Scientist: The target is citrate lyase holo-[acyl-carrier protein] synthase from Eubacteriales.

Target sequence: MMKDILQDREERYNTILNLINRYQLPVVCGKINYPGNHKNTVEALKAFEVLRKLLSFRYTEDSVFTEVLSGADGKSLLMVVQLTSLEAKKIAIDIESNHPLGRVFDIDVYKEDGTSIGRGEVGLESRRCFLCGEDARVCMRVKNHSLEEVLDGANRLIRKYCF

Starting binder: MTREEKIEAVLDRAWEEIFGDDPENSAEDRADLRAQIEELFDAGFEGNMEVIAKYIIDMYKMAR

This is the structural model for those sequences.
């Protein structure tokens, strides 16, 4: 249900703010941007495990805190890192841009003020449609794909890579 | 903050992340995004504006 997902997101955000307050360092939050309201499918959990291992590996030398959270919004990995927020974001972008599952990854970097660093702050190009490769804004504007098509595409990608 | 100020803050944040400064962006795109934000507020979600903005951004990030 949408309210359960939003409540889980709020609780995760409060945890992120507590970590920022405690460590005075950026917080990396990794999760799967899984379509729809059912965030704990076998596919979503498999994709998360890939992401968790990848983030653990890429931030290993800079990490001072790590925690896995679970809830209605799926699983997420929180890491406090001894990097600037810009440095942490560049690693996150590299993963999202270059990994075969990168299109379903959602890696946020939270700054010391509690806001996430955006793609515009690092000069990134617009996103491409997950299913057809066109400019995502064009695809969204014309509603080129249904939720069912996006979910099926995400599951096929995950199954191809993880299974 | 008033309701309108909250909606505008969420809209500005989500707009920057989803649409940015693309010259093809339209007033209709912004009105549609605002309407979706208004639906969350009308449904009684009163959480942190960063969380609300992120929820909307995530829905737009999947190529739908």

Colleague: Every structure and outcome here is a computed prediction, not a laboratory measurement.

Scientist: With the starting binder as the reference, what does F45Q do?

Colleague: The mutant is predicted to bind far more weakly. F45 sits in a binder loop against target L6, and with glutamine the binder cannot be placed reliably. This design may depend on that hydrophobic contact.

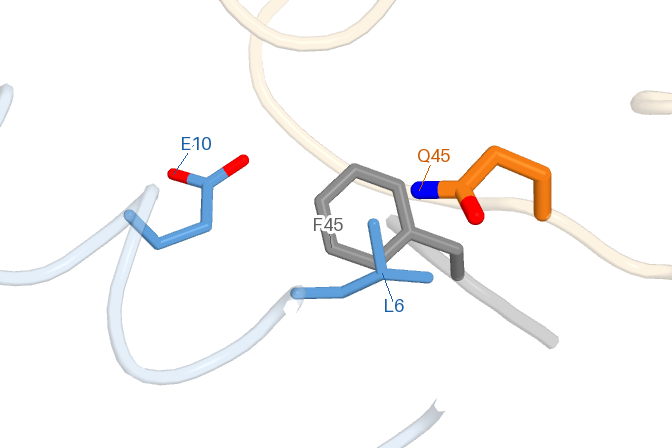
F45Q near target L6 and E10, with the old side chain gray, the new one orange and target residues blue. Only one of the repeated predictions is pictured each time, with dashes for its possible hydrogen bonds; only those that persist from model to model count as bonds in the text.

Scientist: What about V51F?

Colleague: It is a much poorer predicted binder. V51, on helix 3, nestles against target R9, E10 and Y13. The mutant's placement is uncertain, but a phenyl ring is probably too bulky there.

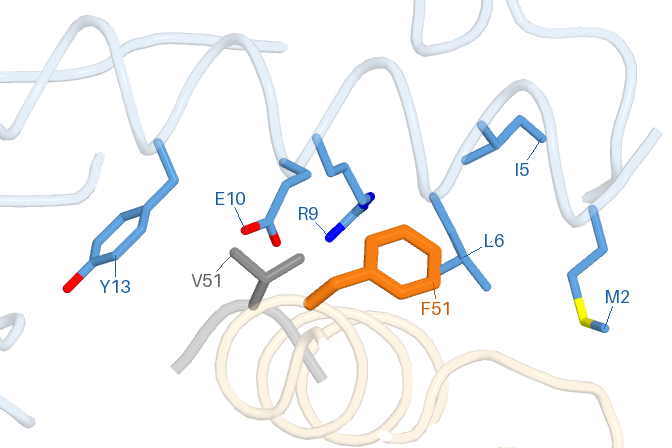
V51F laid onto the earlier pose, with target L6, R9, E10 and Y13.

Scientist: And L40A+R64K?

Colleague: Expect a far weaker binder, with no dependable docking. L40 on helix 2 only grazes target M2, and the terminal R64 grazes target M140. Such light contacts don't explain the drop, and neither substitution can be blamed alone.

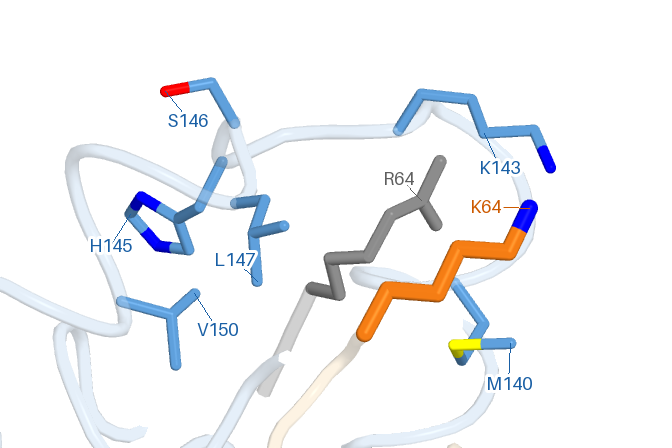
R64K with target M140, K143, H145 and V150.

Scientist: How does E17L fare?

Colleague: It is predicted to bind more weakly. E17 on helix 1 hydrogen-bonds to the backbone of target R119. Leucine's side chain cannot do that, which may be why no clear complex emerges.

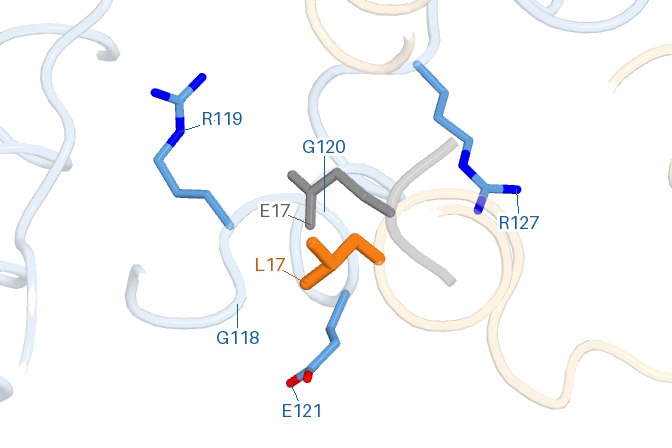
E17L with target G118, R119 and G120.

Scientist: What happens with D22Y+F45L?

Colleague: Predicted binding is much weaker, and the pose is unresolved. Tyrosine gives up the charge behind loop residue D22's salt bridge to target R137, while leucine shrinks the side chain facing target L6. Either could matter.

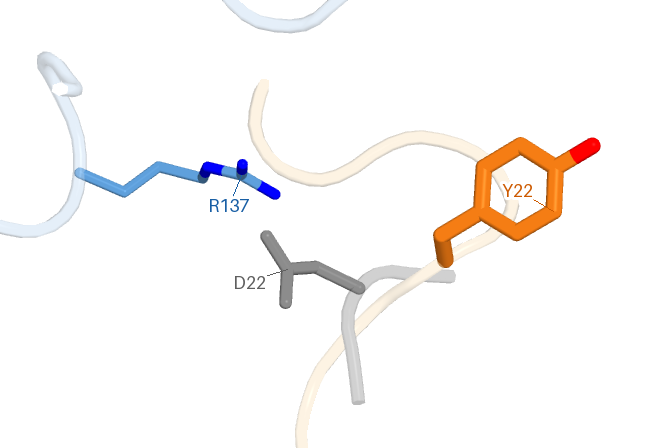
D22Y laid onto the earlier pose, beside target R137.

Scientist: And R64E alone?

Colleague: That is a far poorer predicted binder, with no convincing placement. R64's faint contact with target M140 doesn't account for it, though the charge reversal may be unwelcome.

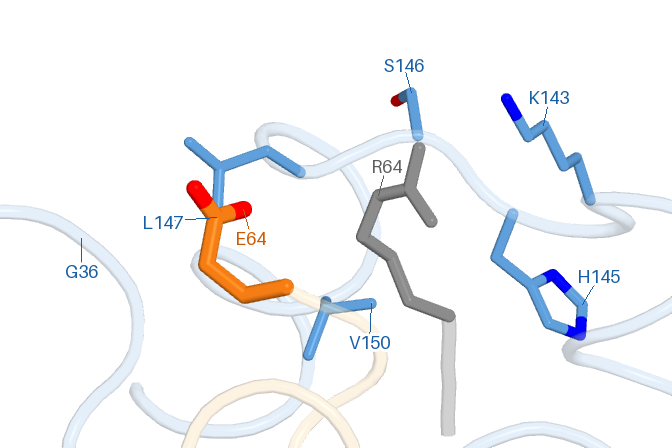
R64E laid onto the earlier pose, with target K143, H145, S146 and L147.

Scientist: What does M62H do?

Colleague: It is expected to be a much weaker binder. M62 on helix 3 fits among target N33, P35, F130 and V150. The mutant has no trustworthy pose, and this largely nonpolar pocket presumably prefers flexible methionine to a polar ring.

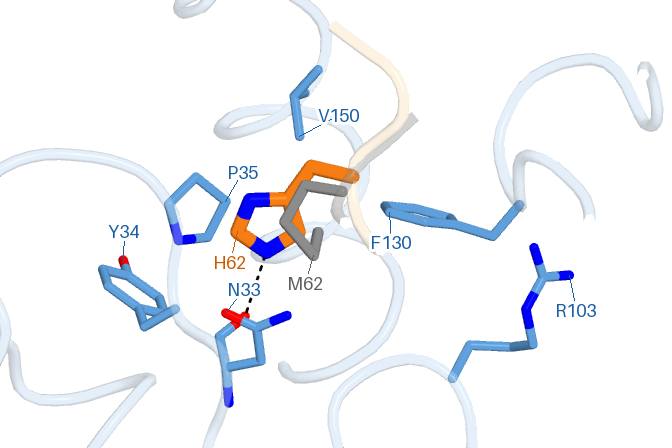
M62H with target N33, P35, F130 and V150.

Scientist: How about E50D?

Colleague: Predicted binding is about the same, so the reference stays. E50 on helix 3 lies against target Y13 and hydrogen-bonds to target S116's side chain and backbone. The shorter aspartate hydrogen-bonds to Y13 instead, apparently an even trade.

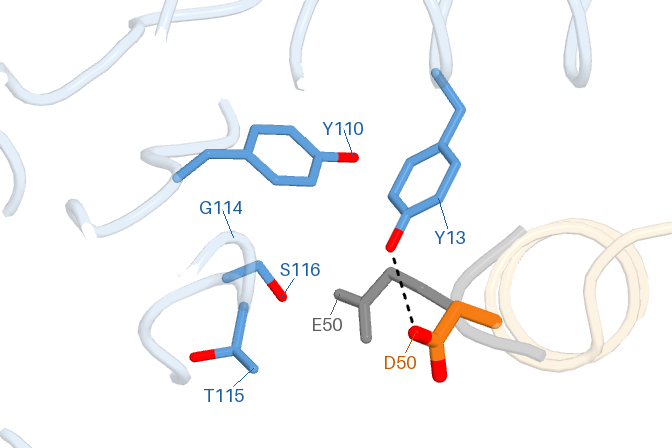
E50D with target Y13 and S116.

Scientist: And I18V?

Colleague: It is a poorer predicted binder, of uncertain placement. I18 on helix 1 only brushes target R137 and M140, so the contacts explain little. The missing methyl group might loosen the binder's own packing.

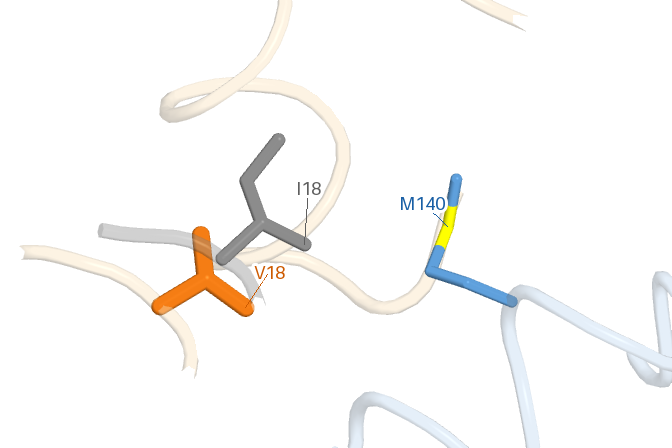
I18V beside target M140.

Scientist: What about N48R?

Colleague: This mutant is predicted to bind more tightly and becomes the reference. Loop residue N48 touches target Y13 and hydrogen-bonds through its backbone to target E10. Arginine keeps both, adding a salt bridge to E10 and hydrogen bonds to E10's backbone and target N14. Its reach and charge seem to suit this helix face. Binder K61 also gains a backbone hydrogen bond to target R103.

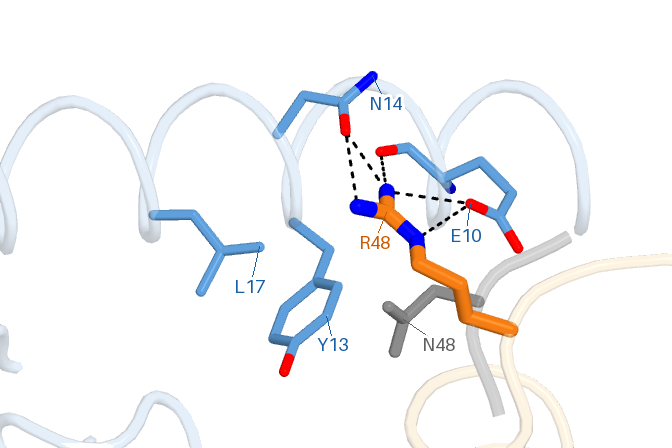
N48R with target E10, Y13 and N14.

Scientist: From there, what does L40G+R48K do?

Colleague: It is expected to be a far weaker binder, without a settled pose. Lysine keeps the charge but lacks the branched guanidinium group that R48 offers target E10 and N14, and glycine may destabilize binder helix 2. The effects can't be separated.

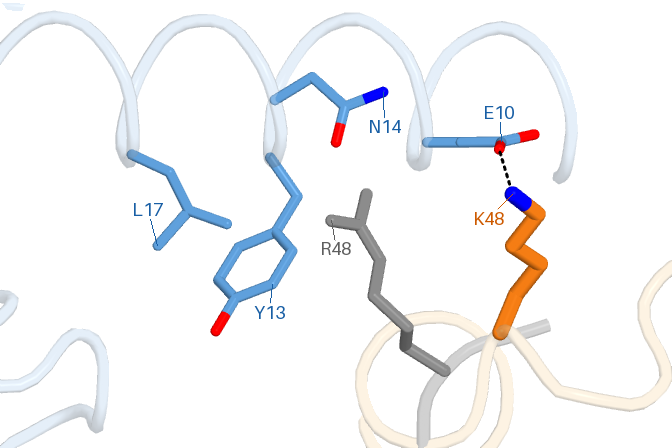
R48K with target E10, Y13 and N14.

Scientist: And F45Q on this reference?

Colleague: Binding is predicted to be much weaker. Here F45 rests against target M2, K3 and L6, and the mutant can't be docked with confidence, so the ring still seems to be needed.

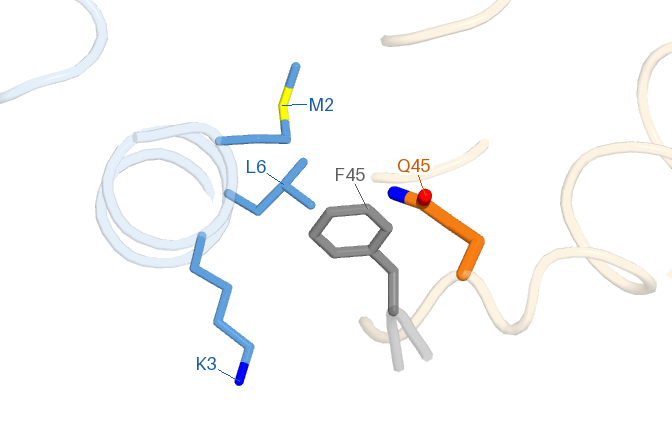
F45Q with target M2, K3 and L6.

Scientist: How does K61E fare?

Colleague: It is a better predicted binder and the new reference. K61 on helix 3 forms a salt bridge with target D106 but lies against the positive target R127. Glutamate gives up that bridge and keeps the backbone bond to target R103, so relief of repulsion is a plausible cause. Elsewhere, binder E17 gains contact with target G118, and binder L40 with target M2. Binder F45 leaves target M2 and K3 and meets E10.

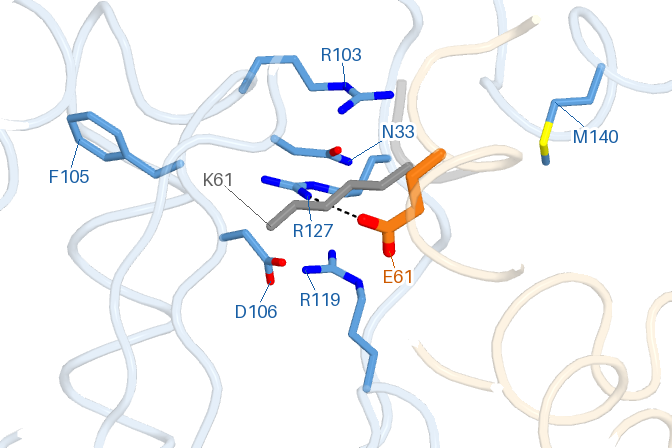
K61E with target R103, D106 and R127.

Scientist: And F45Q on this reference?

Colleague: Now it is predicted to bind more tightly, and it is carried forward. F45 touches target L6 and E10, and glutamine retains the L6 contact. Binder A63 picks up target A136, while binder M62 loses target V150. Only K61E separates this mutant from the previous F45Q, so that substitution may steady the interface enough to make the ring dispensable. The contacts don't show why glutamine is actually favored.

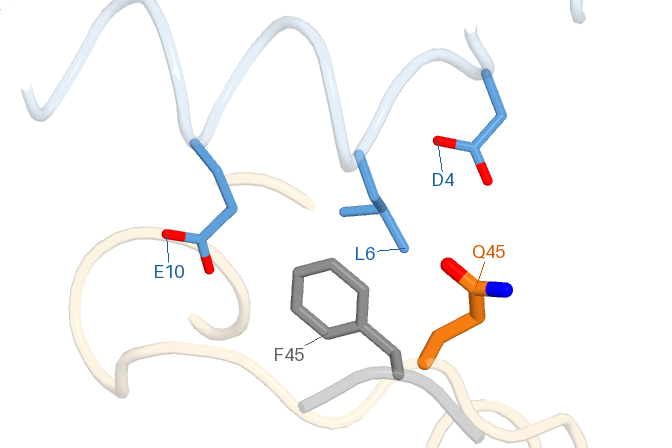
F45Q with target D4, L6 and E10.

Scientist: What does V51L do?

Colleague: It gives a far poorer predicted binder with no reliable pose. As with phenylalanine, the space by target R9, E10 and Y13 seems too tight for a side chain larger than valine.

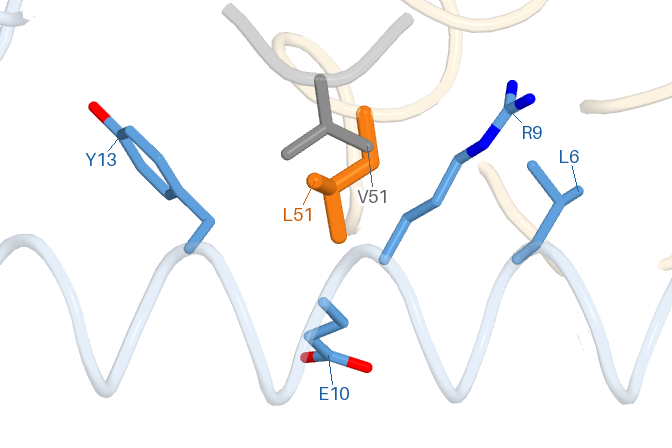
V51L with target L6, R9, E10 and Y13.

Scientist: What about F19Y+N25A?

Colleague: That is expected to be a stronger binder and becomes the reference. Position 19 on helix 1 leans on target R137 with either ring, while loop position 25 loses its marginal contact with R137. Binder D32 gains a salt bridge to target R141, and binder A63 meets target C129. The benefit may be indirect, and neither substitution can take sole credit.

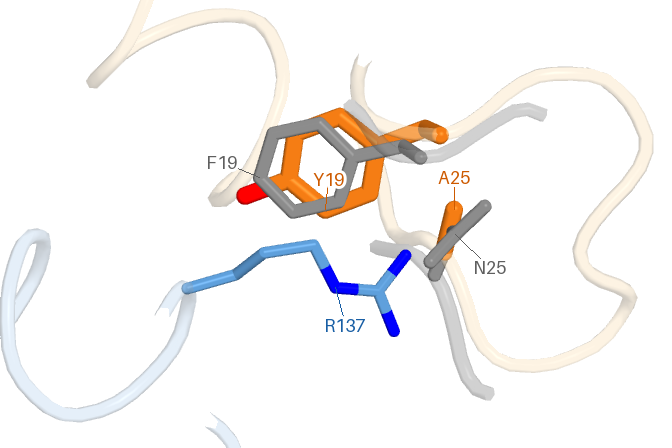
F19Y+N25A beside target R137.

Scientist: And R48N+R64K?

Colleague: The pair is predicted to bind far more weakly. Asparagine loses the salt bridge to target E10 and the hydrogen bonds to E10's backbone and target N14. In this reference, R64 lies along target K143, S146, L147 and V150, despite K143's like charge, and hydrogen-bonds to target H145's backbone. Lysine makes no lasting contact. Contacts around target R137, M140 and R141 also rearrange, and either substitution could be responsible.

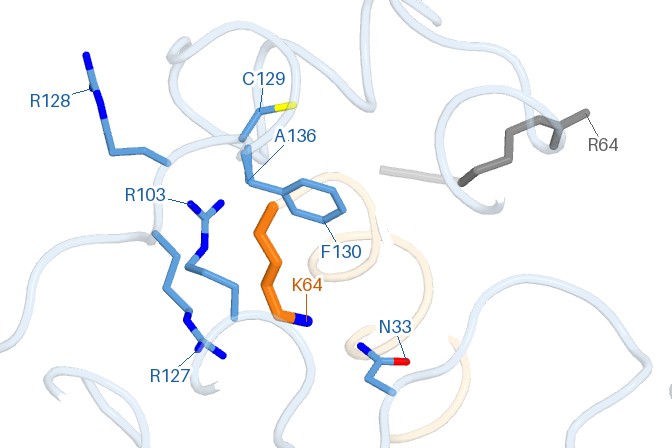
R64K with the old binder laid onto the new pose, showing target R127, C129, F130 and A136.

Scientist: How does M59R fare?

Colleague: It is an equally good predicted binder, or nearly so, and the reference stays. Both residues contact target M140 from helix 3, so arginine's aliphatic stem may stand in for methionine. Binder R64 loses its packing against target K143.

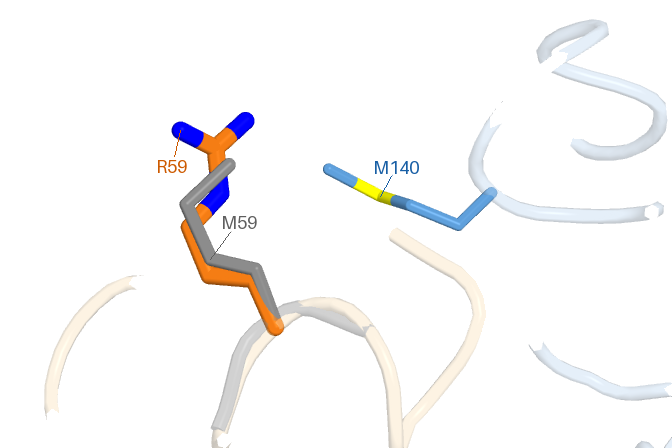
M59R beside target M140.

Scientist: Which design is best overall?

Colleague: The one carrying F19Y+N25A+F45Q+N48R+K61E. It is expected to be a far stronger binder than the start, and its interface is confidently modelled.

Final sequence: MTREEKIEAVLDRAWEEIYGDDPEASAEDRADLRAQIEELFDAGQEGRMEVIAKYIIDMYEMAR

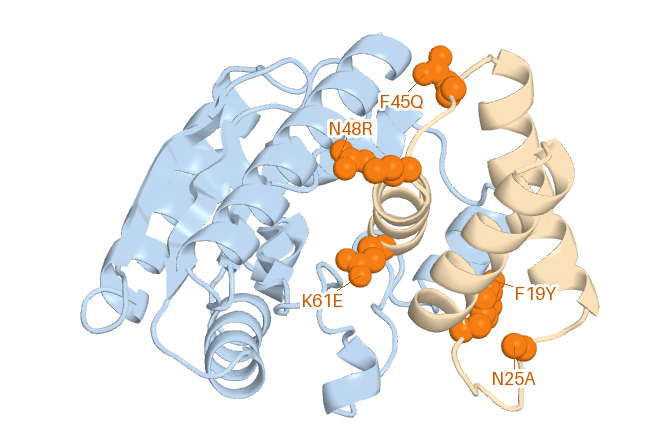
The final complex, with the target pale blue, the binder pale orange and side chains that differ from the start as orange spheres.

Scientist: So what does this target want from a binder?

Colleague: Along the target's N-terminal helix, the predictions favor arginine at binder position 48 for target E10 and N14, and a compact valine at 51. Binder Y55 covers target M2, I5, L6 and R9, while binder K54 pairs with target D106 and D108, and binder D58 with target R9 and K31, though those three positions are untested.

The target's arginines are best met with acids. In the final model, binder E61 forms a salt bridge with target R127, binder D22 with target R137, and binder D29 and D32 with target R141, while binder E17 holds target R119's backbone. The predictions also favor methionine at 62 against target P35 and F130, isoleucine at 18 and arginine at 64. Positions 50 and 59 allow some latitude.

They disfavor larger side chains at 51, histidine at 62, leucine at 17 and glutamate at 64. Position 45 depends on context, with glutamine favored over phenylalanine only once E61 is present.